# A minibinder for a Nocardia EndoU nuclease domain

The target is a bacterial EndoU nuclease domain-containing protein from Nocardia, possibly just one domain of it.

Target sequence: MTQGSEDYILGKHIKDAANYDASKGTWPDGTTGEDLDDLAEAAENSPARGPNKDGNFEREIDAGKTIGSVPEQLGGHVTTRYKVVTDRFGGVITMYPIP

The binder has 68 residues.

Starting design: QPPDELIARFLVFDPKEGVKWTVKASIKRDKNGNISARLRLVNGGPMSDSMLAEAIEITEEIIEKEMN

Predicted structure:
Amino acid sequence: MTQGSEDYILGKHIKDAANYDASKGTWPDGTTGEDLDDLAEAAENSPARGPNKDGNFEREIDAGKTIGSVPEQLGGHVTTRYKVVTDRFGGVITMYPIP
Amino acid sequence: QPPDELIARFLVFDPKEGVKWTVKASIKRDKNGNISARLRLVNGGPMSDSMLAEAIEITEEIIEKEMN
């Protein structure tokens, strides 16, 4: 995953970040780009569905361990599941925890 | 300068399961200039004939764009 994608993801899905998106799940404080790389690599074993409305492909993965929190509007509880959105060549567009 | 080695990843459609899976293509140019590729699903499963045909087509497109 590129540095630009990591910066975007951390900017939207860390709760205290400037571009935080409260309608989406959040990664724990201290999540690094390396942590996100590991999760994105693991997602390659899962099937992809798409294209979505943006022309991208989505994978939903259960990490088997707590990796983040669901959106506050869904209670903000911890979750083991996450979504990875990629182009058809595996370039990561975004990723975030899901219920 | 085009590279002599390239690792590419891309999605191919599995008509039996109705989903897409990631293919890893390991592409190399040998001493004689011949290009070959090894293709496998990242999940380790077998590729059907239709999946392999799609993977080959995408790999040839990548070779043309990135190694020539």

The target's site spans helical Glu44 and Asn45, the Ser46–Pro51 loop, strand residues Phe57, Arg59 and Thr86, and the Asp87–Gly90 loop. The binder meets it mainly with two strands. All structures and binding effects here are model predictions, not experimental findings.

Each mutant carries replacements in the binder and is compared with the working design, the best so far.

## The first strand and a binder loop

Problem: Would p.Phe10Val, p.Leu11Asp and p.Glu61Gln together be a gain or a loss for predicted binding?

Solution: A large loss, with no reliable pose. In the working design, Phe10 rests on target Phe89, Leu11 lies against target Ala48 and Phe57, and helical Glu61 makes no lasting contact. Shrinking one hydrophobic side chain and charging another could both hurt.

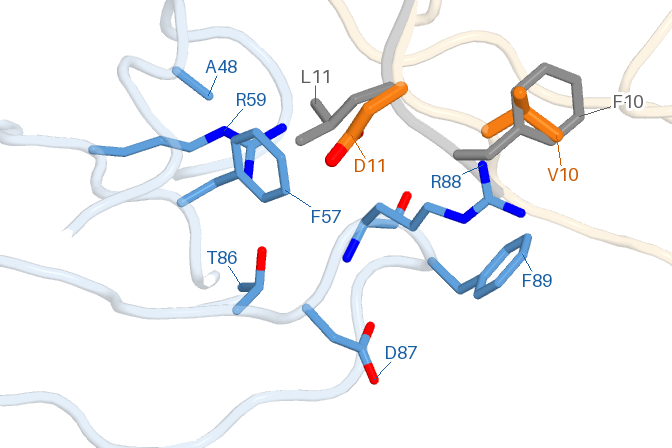
Replacements p.Leu11Asp and p.Phe10Val overlaid on the earlier pose near target Ala48, Phe57 and Phe89, with old side chains gray, new ones orange and target residues blue. These views use one predicted model apiece and draw its polar contacts as dashes; a bond that most other predictions lack is treated as absent in the text.

Problem: Does p.Phe10Gln alone make a better or a worse predicted binder?

Solution: A far worse one, with no dependable placement. Polar glutamine probably cannot replace the aromatic ring against target Phe89.

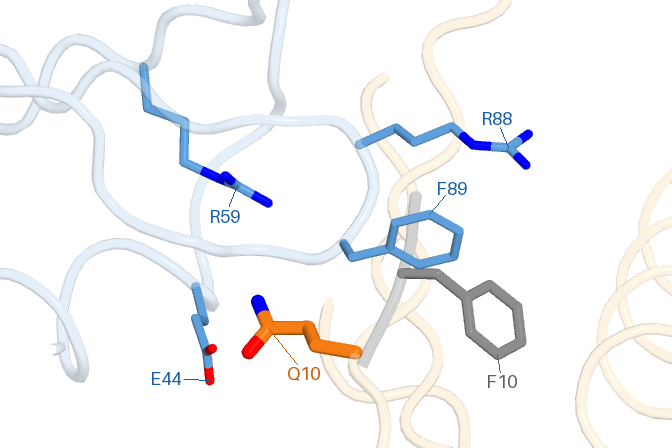
Replacement p.Phe10Gln overlaid on the earlier pose near target Arg88 and Phe89.

Problem: In the model, do p.Asn43Thr and p.Glu61Gly tighten or loosen the complex?

Solution: They loosen it greatly, leaving the pose uncertain. The binder's loop residue Asn43 only grazes target Asn45, and Glu61 has no steady partner, so contacts explain little. Glycine might destabilize the binder's helix.

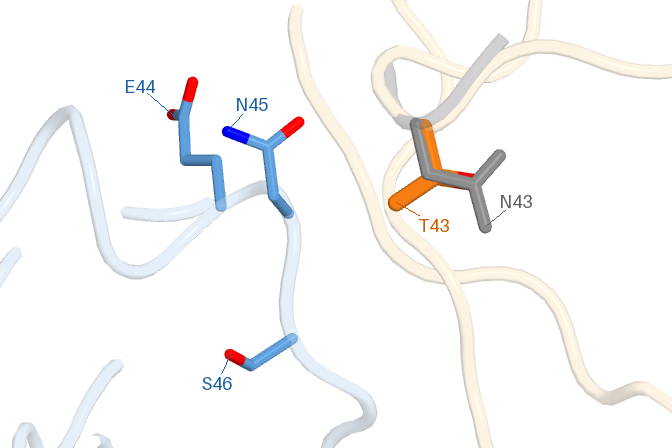
Replacement p.Asn43Thr overlaid on the earlier pose near target Glu44, Asn45 and Ser46.

## Across the two strands

Problem: Up, down or flat: where does p.Lys20Arg send predicted binding?

Solution: Up, and this mutant becomes the working design. Like lysine, arginine at this second-strand position leans on target Phe57 and hydrogen-bonds backbone to backbone with target Ala48. Binder Leu11 gains packing against target Arg88. The flat guanidinium group may suit Phe57's ring better.

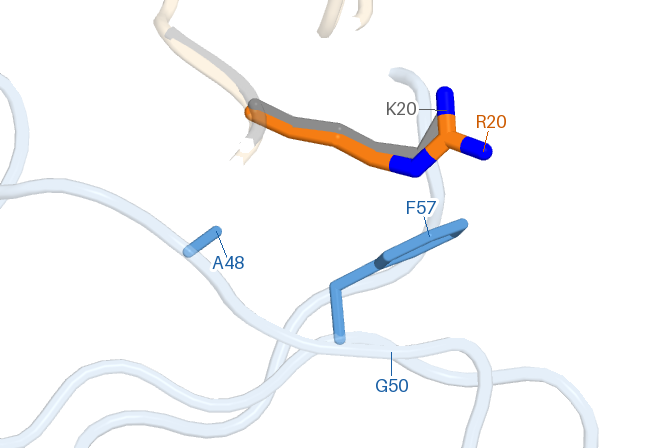
Replacement p.Lys20Arg beside target Ala48, Gly50 and Phe57.

Problem: Is the mutant with p.Arg9Tyr and p.Leu11Met predicted to retain, exceed or fall short of the working design's binding?

Solution: It falls far short, without a trustworthy pose. Tyrosine cannot reproduce Arg9's salt bridge to target Glu44, and flexible methionine may fit Leu11's place less well. Either could be responsible.

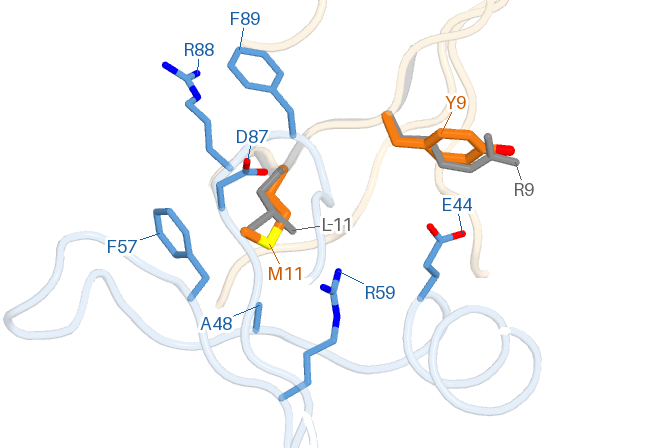
Replacements p.Leu11Met and p.Arg9Tyr overlaid on the earlier pose near target Glu44, Ala48 and Phe57.

Problem: Do p.Phe10Tyr and p.Val42Ala leave predicted binding intact?

Solution: No, they impair it. Tyr10 still touches target Phe89, and Ala42, in a binder loop, still touches target Glu44. Binder Lys24 even gains a salt bridge to Glu44, so the contacts do not explain the decline.

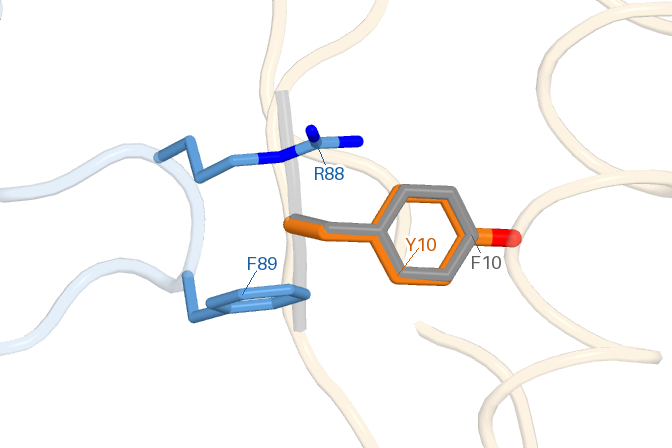
Replacement p.Phe10Tyr beside target Arg88 and Phe89.

Problem: Would p.Thr22Val be a predicted gain or loss?

Solution: A large loss. Thr22, on the second strand, hydrogen-bonds to target Arg59, whereas valine merely rests against target Glu44. Since the two side chains have similar shapes, the missing hydroxyl is the likely cause.

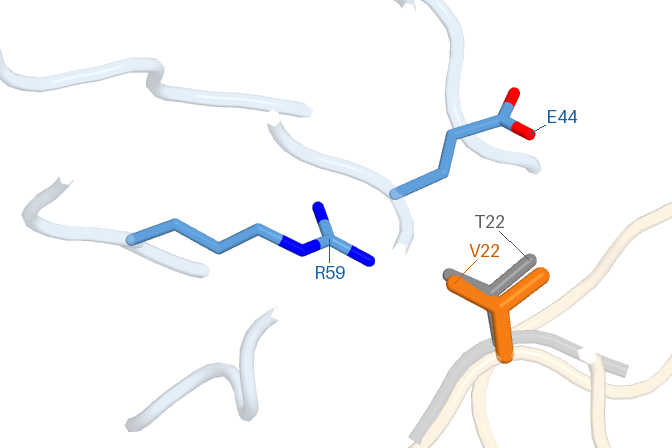
Replacement p.Thr22Val beside target Glu44 and Arg59.

## The second strand and the target's Ser46–Pro51 loop

Problem: Do p.Arg20Tyr and p.Met47Leu make a better or a worse predicted binder?

Solution: A better one, and both are carried forward. Tyr20 preserves the backbone bond to target Ala48 and the contact with target Phe57, while adding packing on Ala48. Binder loop position 47 has no steady target contact either way. The ring is the likelier contributor, though it is not tested alone.

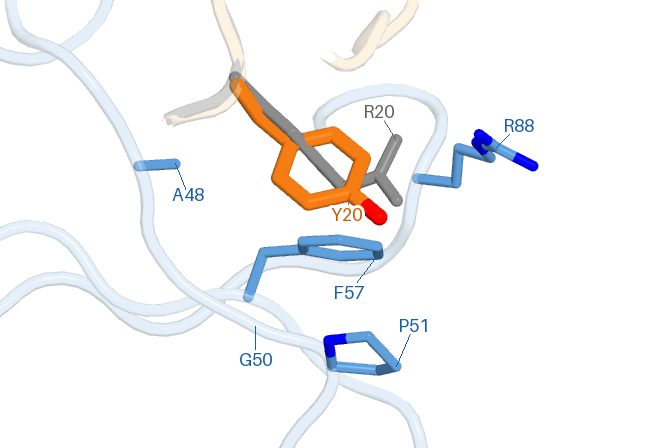
Replacement p.Arg20Tyr beside target Ala48, Gly50 and Phe57.

Problem: Do p.Val19Leu, p.Tyr20Trp and p.Glu60Arg tighten or loosen the modelled complex?

Solution: They tighten it, and all three enter the working design. Leu19 reaches target Arg49 as well as Pro47. Trp20 keeps tyrosine's contacts, spreads onto target Arg49 and Gly50, and hydrogen-bonds to Gly50's backbone. Binder Thr22 regains packing on target Glu44, while helical position 60 still lacks a steady partner. Fuller coverage of the loop plausibly helps, but no single replacement can be credited.

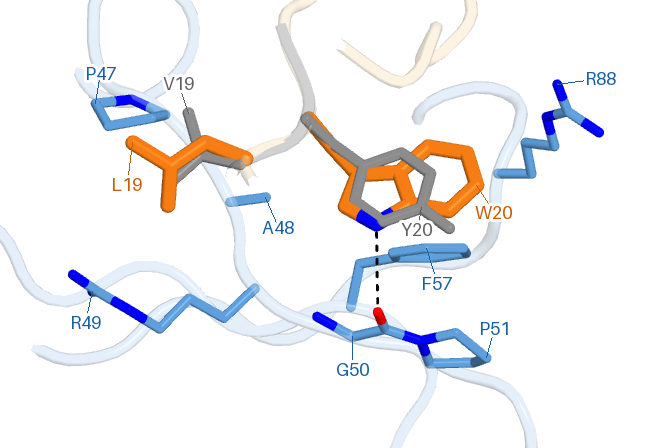
Replacements p.Tyr20Trp and p.Val19Leu beside target Pro47, Arg49, Gly50 and Phe57.

## The strands and the helix

Problem: Is predicted binding up, down or flat with p.Arg9Tyr, p.Leu19His and p.Ile58Val?

Solution: Sharply down, and the pose shifts. Tyr9 gives up the salt bridge to target Glu44 and only brushes target Arg88, Phe89 and Gly90. His19 keeps target Pro47 but loses target Arg49, as does binder Trp20. Helical position 58 remains a marginal contact. Both mutants carrying Tyr9 fare badly, suggesting that the salt bridge matters, though neither isolates it.

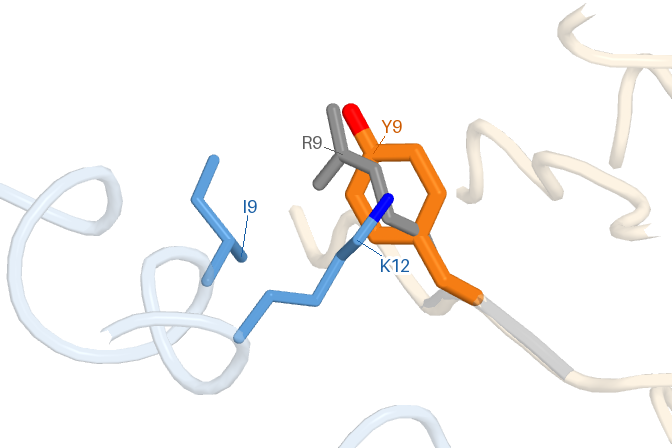
Replacement p.Arg9Tyr, with the old binder overlaid on the new pose, near target Ile9 and Lys12.

Problem: With p.Leu11Met and p.Leu19Val, does predicted binding match, exceed or fall short of the working design's?

Solution: It falls far short. Met11 keeps the backbone bonds to target Arg88 but loses target Ala48, while Val19 holds leucine's contacts. Binder Trp20 no longer packs against target Gly50, nor Thr22 against target Glu44. Leucine's branched shape may fit position 11 better, though position 19 could contribute.

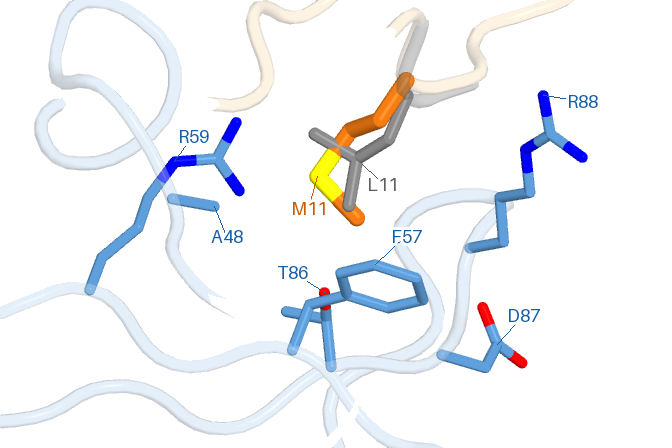
Replacement p.Leu11Met beside target Ala48, Phe57 and Arg88.

Problem: Does p.Phe10Tyr alone leave predicted binding intact?

Solution: Yes, essentially untouched, and the working design keeps Phe10. Either ring lies against target Phe89. This points to p.Val42Ala as the cost in the earlier pairing, although the binder has since changed.

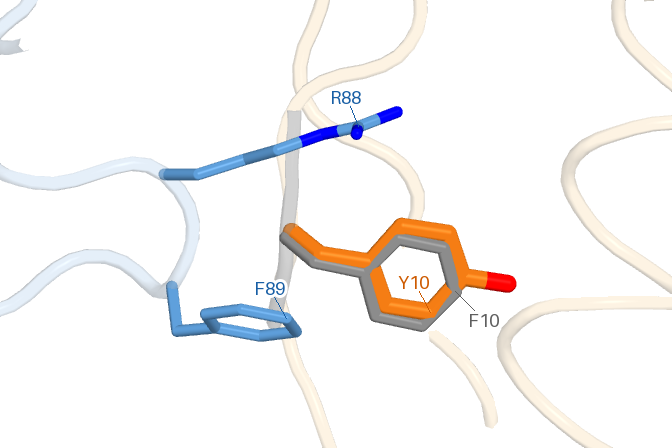
Replacement p.Phe10Tyr beside target Arg88 and Phe89.

Problem: Would p.Thr22Trp with p.Glu54Ser be a predicted gain or loss?

Solution: A large loss. Trp22 touches target Glu44, Arg59, Thr86 and Arg88–Gly90, but forfeits the hydrogen bond to Arg59. Ser54, in the helix, drops glutamate's salt bridge to target Arg88. Binder Leu11 also loses target Ala48, and Val42 loses target Glu44. Added bulk apparently cannot make up for these lost interactions.

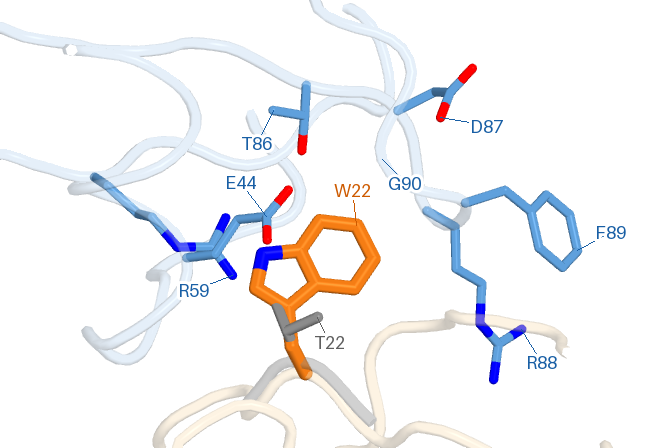
Replacement p.Thr22Trp beside target Glu44, Arg59, Thr86 and Phe89.

Problem: Do p.Leu11Asn, p.Trp21Phe and p.Val42Met yield a better or a worse predicted binder?

Solution: A much worse one. Asn11 gains a hydrogen bond to target Arg59 but abandons packing on target Ala48, Phe57 and Arg88. Phe21 keeps target Pro47 but loses Ser46, and Met42 still meets target Glu44. Binder Trp20 trades target Arg49 for Pro51. Reduced nonpolar contact is a plausible cause.

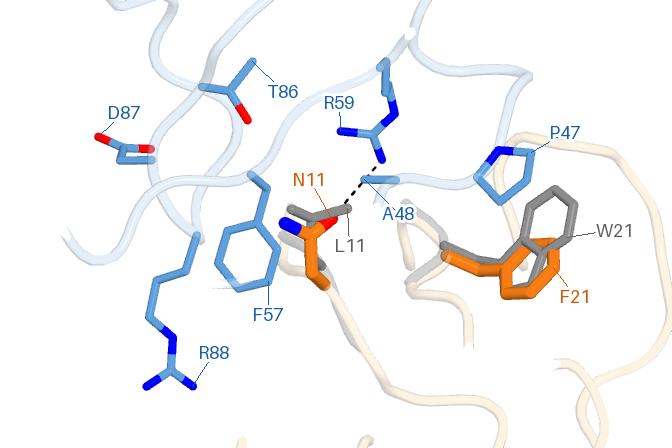
Replacements p.Leu11Asn and p.Trp21Phe beside target Pro47, Phe57, Arg59 and Arg88.

Problem: Does p.Leu11Pro tighten or loosen the modelled complex?

Solution: It loosens it greatly. Proline keeps only target Phe57, losing target Ala48 and the packing and backbone bonds with target Arg88. Contacts elsewhere rearrange, with both gains and losses. Proline lacks an amide hydrogen and distorts strands, which probably disrupts the backbone pairing.

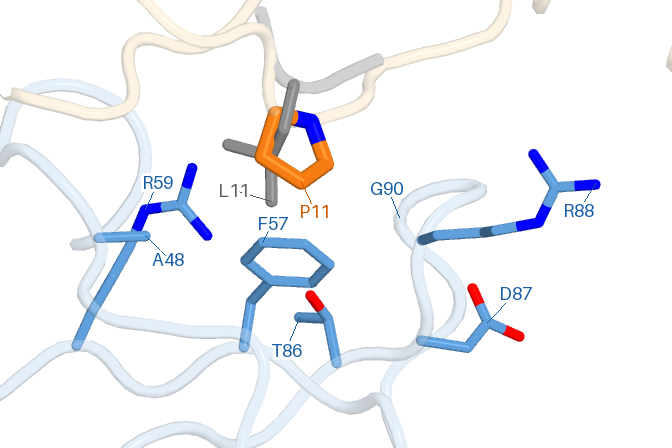
Replacement p.Leu11Pro beside target Ala48, Phe57 and Arg88.

Problem: Do p.Phe10Trp, p.Leu19Ile and p.Glu54Gln send predicted binding up, down or leave it flat?

Solution: Far down. Trp10 still meets target Phe89, but Ile19 loses target Arg49, and neutral Gln54 only skims target Arg88 where glutamate forms a salt bridge. Binder Trp20 also loses its packing on target Gly50. The individual costs cannot be separated.

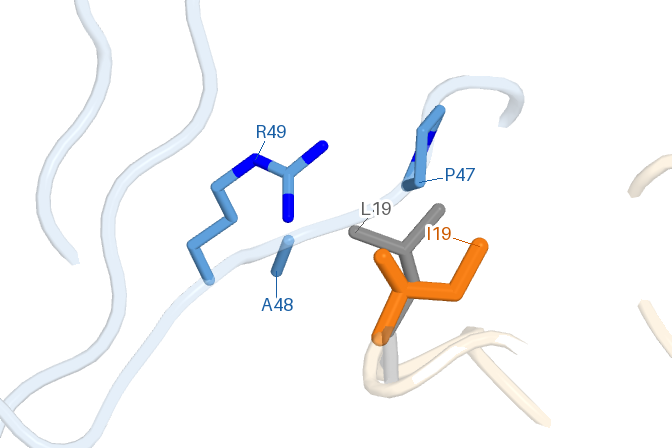
Replacement p.Leu19Ile beside target Pro47, Ala48 and Arg49.

## What the target wants

The best design overall carries p.Val19Leu, p.Lys20Trp, p.Met47Leu and p.Glu60Arg. Its predicted binding is far better than the starting design's, and its interface is modelled with confidence.

Final design: QPPDELIARFLVFDPKEGLWWTVKASIKRDKNGNISARLRLVNGGPLSDSMLAEAIEITREIIEKEMN

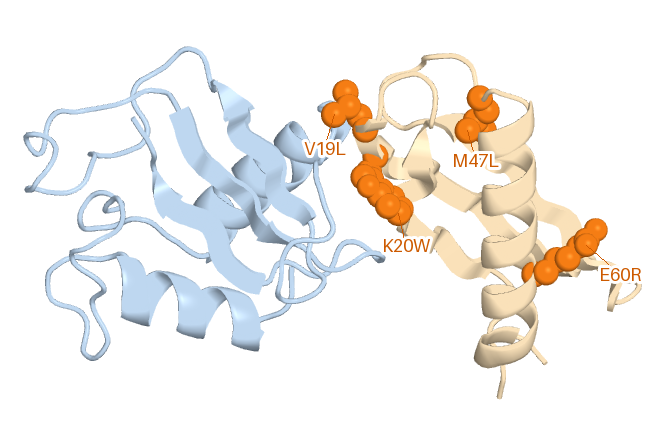
The final complex, with the target pale blue, the binder pale orange and side chains that differ from the start as orange spheres.

The predictions favor two binder strands anchored by backbone hydrogen bonds, from Leu11 to target Arg88 and from Trp20 to target Ala48. Around these they favor nonpolar packing: phenylalanine or tyrosine at position 10 against target Phe89, leucine at 11 against target Ala48 and Phe57, and Leu19, Trp20 and Trp21 along the target's Ser46–Gly50 stretch.

The favored polar contacts are the hydrogen bond from binder Thr22 to target Arg59 and the salt bridges from binder Arg9 to target Glu44 and binder Glu54 to target Arg88. Binder Val42 and Asn43 also seem worth keeping beside target Glu44 and Asn45.

The clearest things to avoid, each predicted to be costly alone, are glutamine at position 10, proline at 11 and valine at 22. The predictions also disfavor polar side chains or methionine at 11 and removing either salt bridge, though that evidence comes from combined replacements.